# Editing a minibinder against a PP2C phosphatase

A phenylalanine on a β-strand stood out at this site, its ring surrounded by several of the binder's side chains. It belonged to the target, a PP2C family protein-serine/threonine phosphatase from Pseudomonadota. Every structure and outcome here was predicted by computer, and none was measured.

Target sequence: MATERIRECLVQWLNGDGRDAPTGELRHAMEVCVDSANRAIYEASHANAQYAGMGTTLVVAAFRQDRLVLGHIGDSRCYRLRDGALQQITRDHSWLQEQIDAGLLTPEAAAVSGFRNLVTRAMGVEPTAALEVNEFQVQ

Starting binder, 67 residues: MIFIIFPKKGDVIILEVEKSENEVDVFKGNKKLFILPYDEEDEEELLKKVIEKVKKIFPNKESFIII

The predicted pose of the binder on its target:
């Protein structure tokens, strides 16, 4: 349901106003489509207690020319291998990653820690999505 | 997990990695390319093995997205 909603929203944009739009507009369209799906999940979870508190991760990748526009929520990962170099192009939305980003843990210490690595962003948990959108060269 | 790709026609190869308890399945689109019958918990070591096999299958390709 949410996958199909986002796909249809972006396809409609790409076939219409977005056909020749620059990548910055694609980023915005992705944010709009994801936020719409996030709100639908959020509202469904409040209408049915069985779904309360449930969330999911998201990775949305859209290619335009030699660029990748990547939106993500949560701790699911995407990597780019380009010219022999491997790079994680998502950034985990997780408690341990937040400690690393703040300089409170090294990646090595986090890997051997006993701390639970709670996901800090998820689809459908809050009324607005906290989508992280970045652009990468892929050719 | 919700995963969506809008690939253009082009040179970028997009691979999906599905990990289960005892194996990793690697797909291109709906086509399963290979399985690694593998009991690996270290994601970095798993990725190295996936990449080694991918480079053998696509020796002339230099750009991949792996999910």
């Amino acid at each position: 349901m949410a996958t199909e909603r986002i796909r249809e929203c972006l396809v409609q944009w790409l076939n219409g106003d977005g056909r020749d739009a620059p990548t910055g507009e694609l980023r915005h369209a992705m944010e709009v489509c994801v936020d719409s799906a996030n709100r639908a999940i959020y509202e469904a979870s409040h209408a049915n207690a069985q779904y309360a508190g449930m969330g999911t991760t998201l990775v949305v990748a859209a290619f335009r020319q030699d660029r990748l526009v990547l939106g993500h929520i949560g701790d699911s990962r995407c990597y780019r291998l380009r010219d022999g170099a491997l790079q994680q192009i998502t950034r985990d939305h997780s408690w341990l990653q937040e400690q690393i980003d703040a300089g409170l843990l090294t990646p090595e210490a986090a890997a051997v820690s006993g701390f639970r690595n709670l996901v800090t962003r998820a689809m459908g948990v809050e009324p607005t999505a906290a989508l992280e959108v970045n652009e990468f060269q892929v050719q | 997990m919700i995963f969506i790709i809008f690939p253009k026609k082009g040179d970028v190869i997009i691979l999906e990695v599905e990990k289960s308890e005892n194996e990793v399945d690697v797909f291109k689109g709906n086509k399963k390319l290979f399985i690694l019958p593998y009991d690996e918990e270290d994601e970095e070591e798993l990725l190295k093995k996936v990449i080694e096999k991918v480079k053998k299958i696509f020796p002339n390709k230099e750009s991949f997205i792996i999910i």

The binder's first strand paired with the target strand leading to that ring, Phe63. Its last strand paired with the target around Tyr79 and Leu81, and its helix lay against Tyr79 and Leu86. Each mutant was made from the incumbent, the best design so far, and replaced it only by scoring above it.

## 1. E43A

Glu43, on the binder's helix, formed a salt bridge with target Arg77 and a hydrogen bond to Tyr79. The alanine mutant scored below the incumbent. Ala43 made no lasting contact, so losing those polar interactions probably explained the drop.

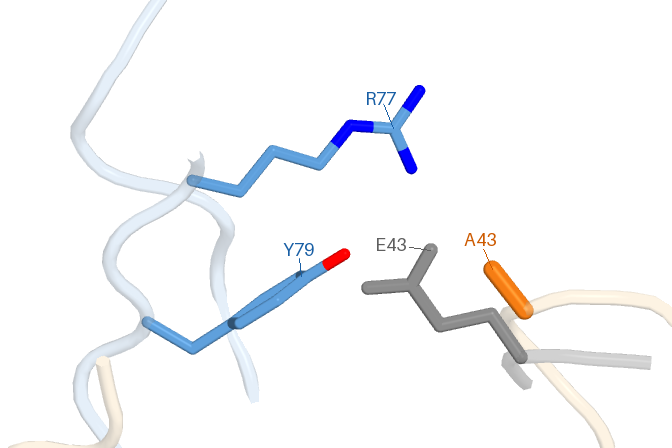
E43A beside Arg77 and Tyr79, with the old side chain gray, the new one orange and target residues blue. Here and below, any dashes link polar atoms that lie close in one sampled model; only those that persist from model to model count as bonds in the text.

## 2. M1H, I5Y, I65L

On the binder's strands, Met1 touched target Thr56 and Ser76, Ile5 met Phe63, and Ile65 nestled among Phe63, Leu68, Arg80 and Val138. The mutant scored level with the incumbent. His1 and Tyr5 only grazed the target, while Leu65 kept a similar hydrophobic seat, trading Val138 for Cys78. Individual effects may have canceled.

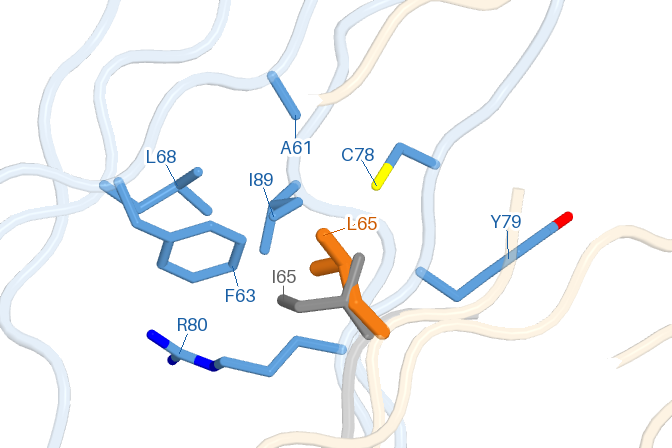
I65L among target Phe63, Leu68, Cys78 and Arg80.

## 3. D11H

The binder's loop residue Asp11 brushed target Gln139. Histidine brought a predicted loss. It lay more fully against Gln139, but binder Ser63 lost its hydrogen bond to the target's Val138 backbone. That bond also vanished harmlessly in the previous mutant, so the cause stayed unclear.

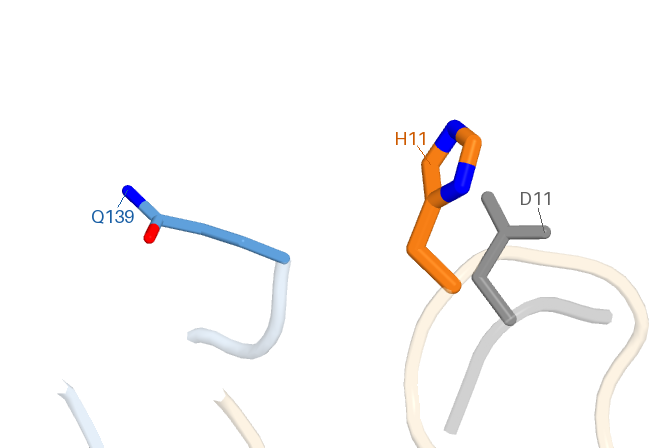
D11H next to target Gln139.

## 4. F64N

Phe64, in the binder's last strand, rested on target Leu81 and shared backbone hydrogen bonding with it. The predicted loss was large, and the mutant could not be placed reliably. Asparagine is polar and a weak strand former, so it may have undermined both packing and pairing.

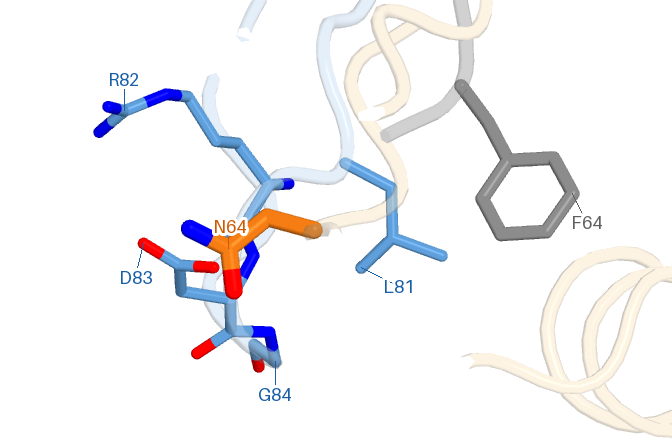
F64N laid onto the earlier pose, near target Leu81 through Gly84.

## 5. I51V

Ile51, on the binder's helix, contacted target Leu81 and Leu86. The valine mutant was a better predicted binder and became the incumbent. Val51 touched the same leucines, so the contacts did not explain the gain.

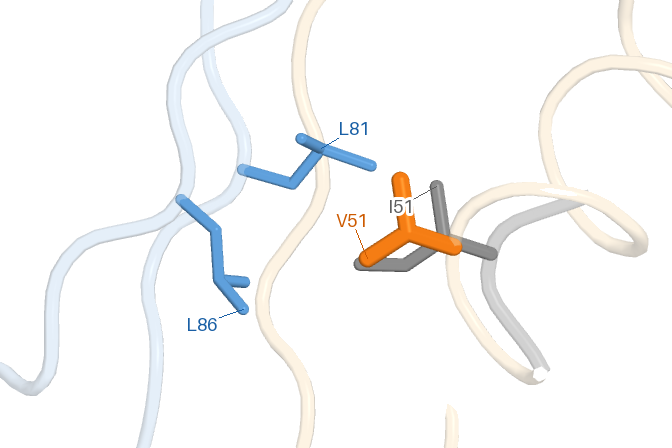
I51V against target Leu81 and Leu86.

## 6. K8R, L47V, E62F

Binder Lys8 leaned on target Phe63, and Leu47 on Tyr79 and Leu86. Binder Glu62 paired through its backbone with target Asp83, despite their like charges. This mutant scored far below the incumbent, with no dependable binding mode. Shortening Leu47 could have loosened the helix contact, but no edit was tested alone.

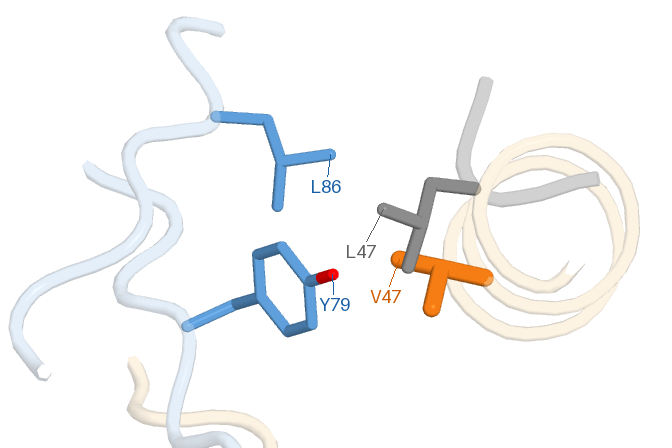
L47V with target Tyr79 and Leu86.

## 7. K9D, V51L, N60K

In the binder's loops, Lys9 skimmed target Gln65 and Asn60 had no regular partner, while helical Val51 sat on Leu81 and Leu86. The result was a large predicted loss. The placement became uncertain, leaving no way to separate the charge changes from the reshaped helix side chain.

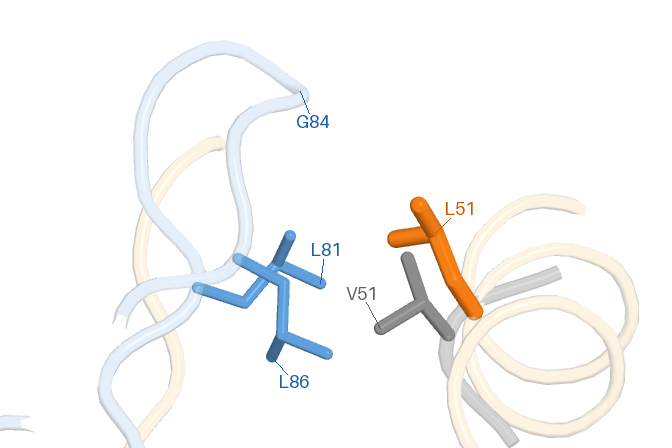
V51L near target Leu81, Gly84 and Leu86.

## 8. V12S

Val12, in a binder loop, lay against target Phe63 and Val138. Serine made a far poorer predicted binder. It only grazed Val138 and left Phe63, while binder Ile65 lost target Leu68 and binder Ser63 lost its hydrogen bond. A small polar group probably could not hold this hydrophobic cluster together.

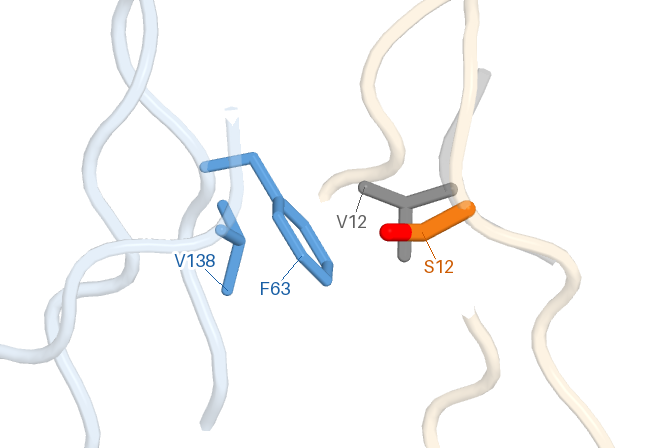
V12S beside target Phe63 and Val138.

## 9. F3W

Phe3, in the binder's first strand, made only light contact with target Arg7 and Val59 in the incumbent. With tryptophan, the mutant scored lower. The larger ring reached Val59, Ser76 and Arg77, so the added contact did not help, for reasons the structure left open.

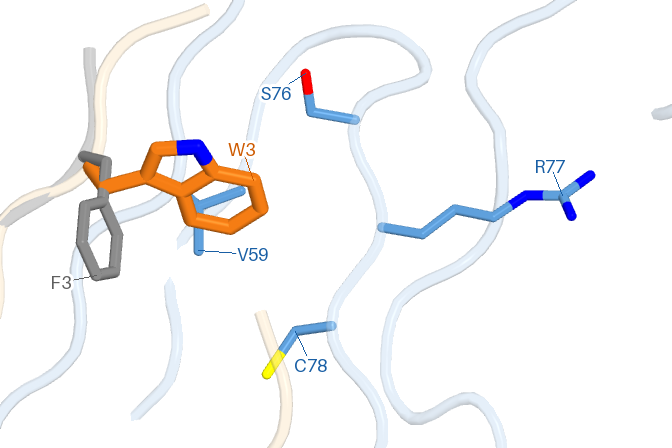
F3W near target Val59, Ser76 and Arg77.

## 10. S63V

Ser63, at the start of the binder's last strand, hydrogen-bonded to the backbone of target Val138. Valine gave a large predicted gain, and this mutant became the incumbent.

Val63 now paired with the backbone of target Leu81, a role previously held by binder Phe64, which implied that the strand had slipped by one residue. Binder Lys55 gained contacts with Leu81 and Gly84, including a hydrogen bond to the Gly84 backbone. Binder Glu43 lost its salt bridge and Val12 left target Val138, evidently affordable changes in this arrangement. Valine's β-branched preference for strands may have favored the new register.

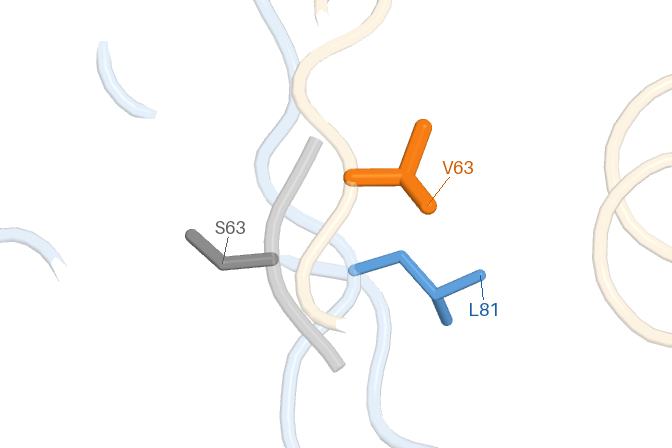
S63V at target Leu81, with the old binder laid onto the new pose.

## 11. G10Y

Gly10, in a binder loop, had no persistent contact with the target. Tyrosine brought no predicted change, and the incumbent stayed. The ring only brushed target Gln65, presumably too little to matter.

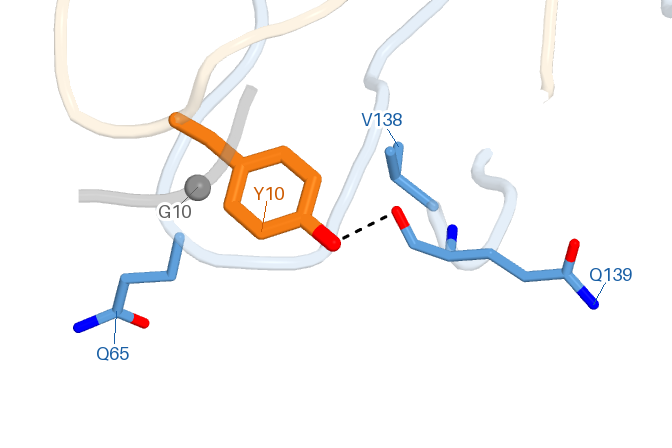
G10Y near target Gln65, Val138 and Gln139.

## 12. F6K, G10Y, I67F

Binder Phe6 was by now paired with the backbone of target Phe63, and Gly10 was still free. Binder Ile67 paired with target Arg77 and rested on Tyr79. The mutant scored above the incumbent and took its place.

Lys6 lay against target Phe63, and Phe67 kept the isoleucine's partners. Tyr10 settled along target Phe63, Arg64 and Gln65, hydrogen-bonding to the Gln65 backbone. Binder Met1 gained pairing with target Thr57, and Phe3 reached Leu58, suggesting a better-seated first strand. Since G10Y alone had been neutral, the gain apparently needed at least one companion edit.

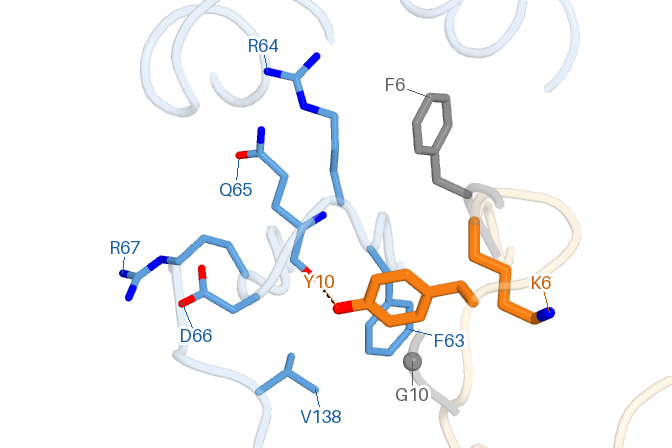
G10Y and F6K near target Phe63, Arg64 and Gln65, with the old binder laid onto the new pose.

## 13. P7G

Pro7, just past the binder's first strand, touched target Phe63 lightly. The glycine mutant was a poorer predicted binder. Gly7 made no stable contact, and binder Met1 lost its hold on target Thr3, Thr56 and Thr57 as Ile2 moved against Thr3, Ile6 and Arg7. A more flexible loop may have let the strand shift.

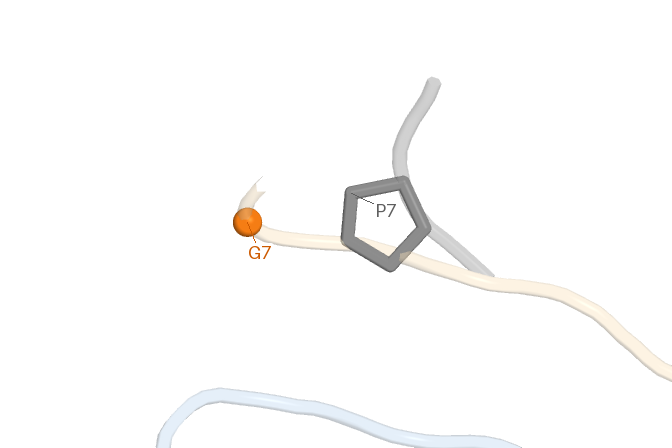
P7G with the old binder laid onto the new pose and no target residue close enough to draw.

## 14. K6L, Y10G, E62K

Binder Lys6 and Tyr10 both met target Phe63, with Tyr10 extending to Arg64 and Gln65. Binder Glu62 now formed a salt bridge with target Arg82 and bonded to the Gln139 backbone. A large predicted loss followed.

The pose shifted, and Leu6 paired with target Ala61 beside Leu10 and Ala62, much as the original Phe6 had. Gly10 touched nothing consistently, and Lys62 lay on target Val138 and Gln139 without the salt bridge. The strand's retreat, the missing ring and the charge reversal could each have contributed.

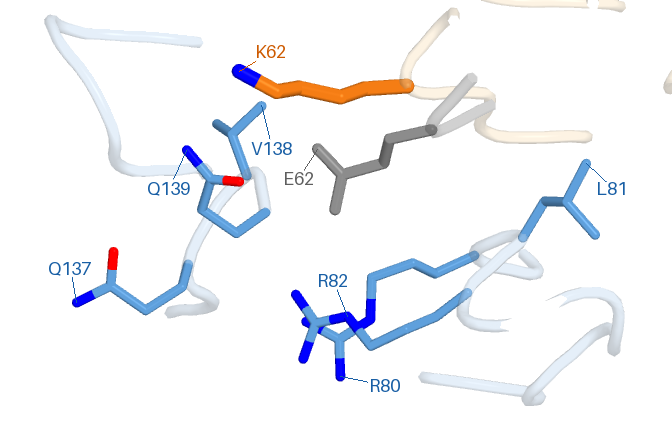
E62K near target Arg82, Val138 and Gln139.

## 15. V54M

Val54, on the binder's helix, sat at the fringe of target Leu81. Methionine scored below the incumbent. It found no steady partner, although binder Val51 and Val63 closed on Leu81 and Glu62 met Arg80. These contacts offered no clear explanation.

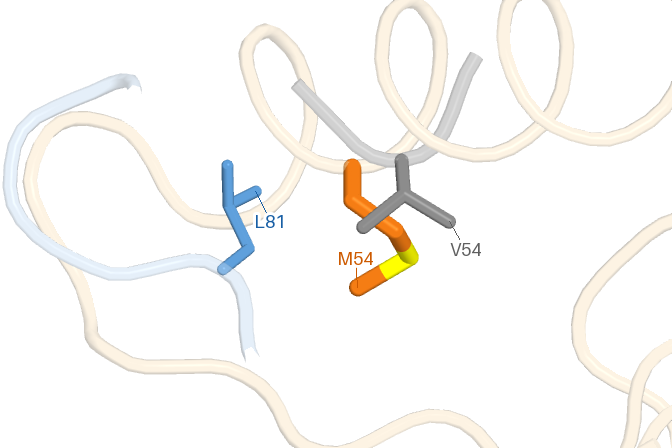
V54M near target Leu81.

## 16. V51Y

Binder Val51 rested on target Leu86. The tyrosine mutant scored about the same and was not kept. Tyr51 covered Leu81 and Leu86 and hydrogen-bonded to the Gly84 backbone, while binder Lys55 lost its Leu81 contact and its own bond to Gly84. One side chain seemed simply to take over another's job.

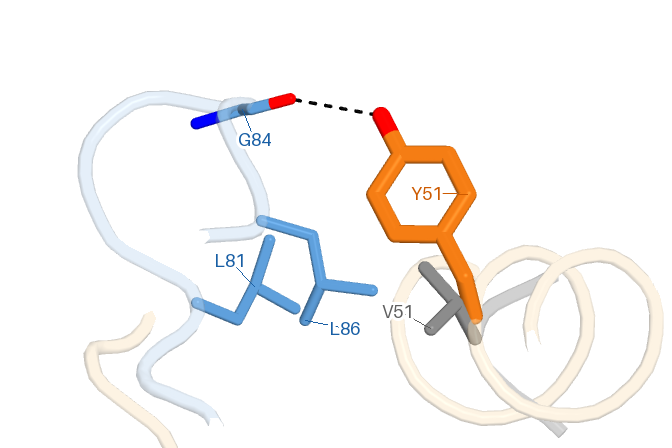
V51Y among target Leu81, Gly84 and Leu86.

## 17. P7S

Binder Pro7 made glancing contact with target Phe63. Serine produced a predicted loss. It skimmed Phe63 and Gln65, but binder Met1 lost target Thr56 and Thr57, and Ile4 lost its hydrogen bond to Arg7. Glycine had also unseated Met1, suggesting that proline's rigidity helped position the whole strand.

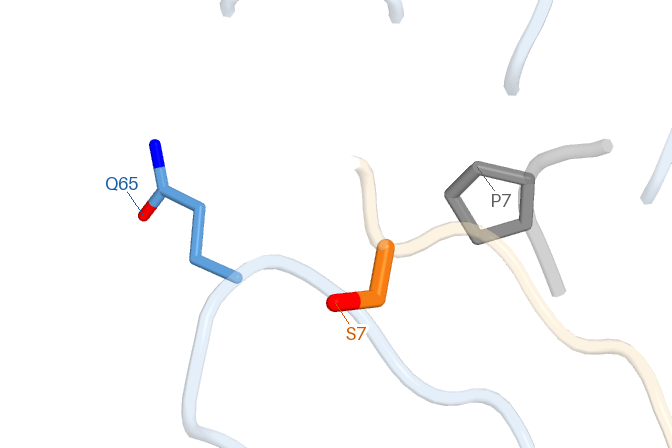
P7S near target Gln65, with the old binder laid onto the new pose.

## What this target wants

The best design was mutant 12, carrying F6K, G10Y, I51V, S63V and I67F. It scored far above the start, with a confidently predicted interface.

Final sequence: MIFIIKPKKYDVIILEVEKSENEVDVFKGNKKLFILPYDEEDEEELLKKVVEKVKKIFPNKEVFIIF

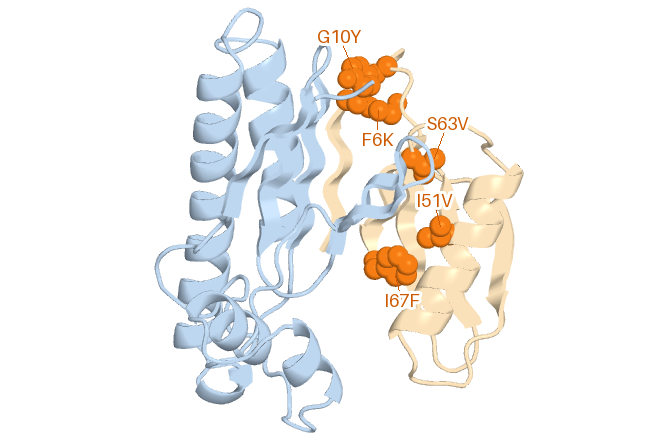
The final complex, with the target pale blue, the binder pale orange and changed side chains as orange spheres.

The predictions favored backbone pairing along both target strands. Binder Met1, Phe3 and Ile5 paired along Thr57 to Phe63, while Val63, Ile65 and Phe67 paired with Leu81, Tyr79 and Arg77. A strand-forming valine at binder position 63 was the clearest single improvement.

They also favored nonpolar cover for target Phe63, supplied by binder Tyr10, Val12, Ile14, Phe64 and the stem of Lys6. Binder Phe3 anchored against the target's first helix, and hydrophobic Leu47 and Val51 covered Leu86. At the rim, Lys55 bonded to target Gly84 and acidic Glu62 complemented Arg82, though neither was tested alone.

The predictions argued against small polar residues at binder positions 12 and 64, both tested before the register changed, and against glycine or serine in place of Pro7. Extra bulk at positions 3, 11 and 54 was also disfavored, even where it added contact.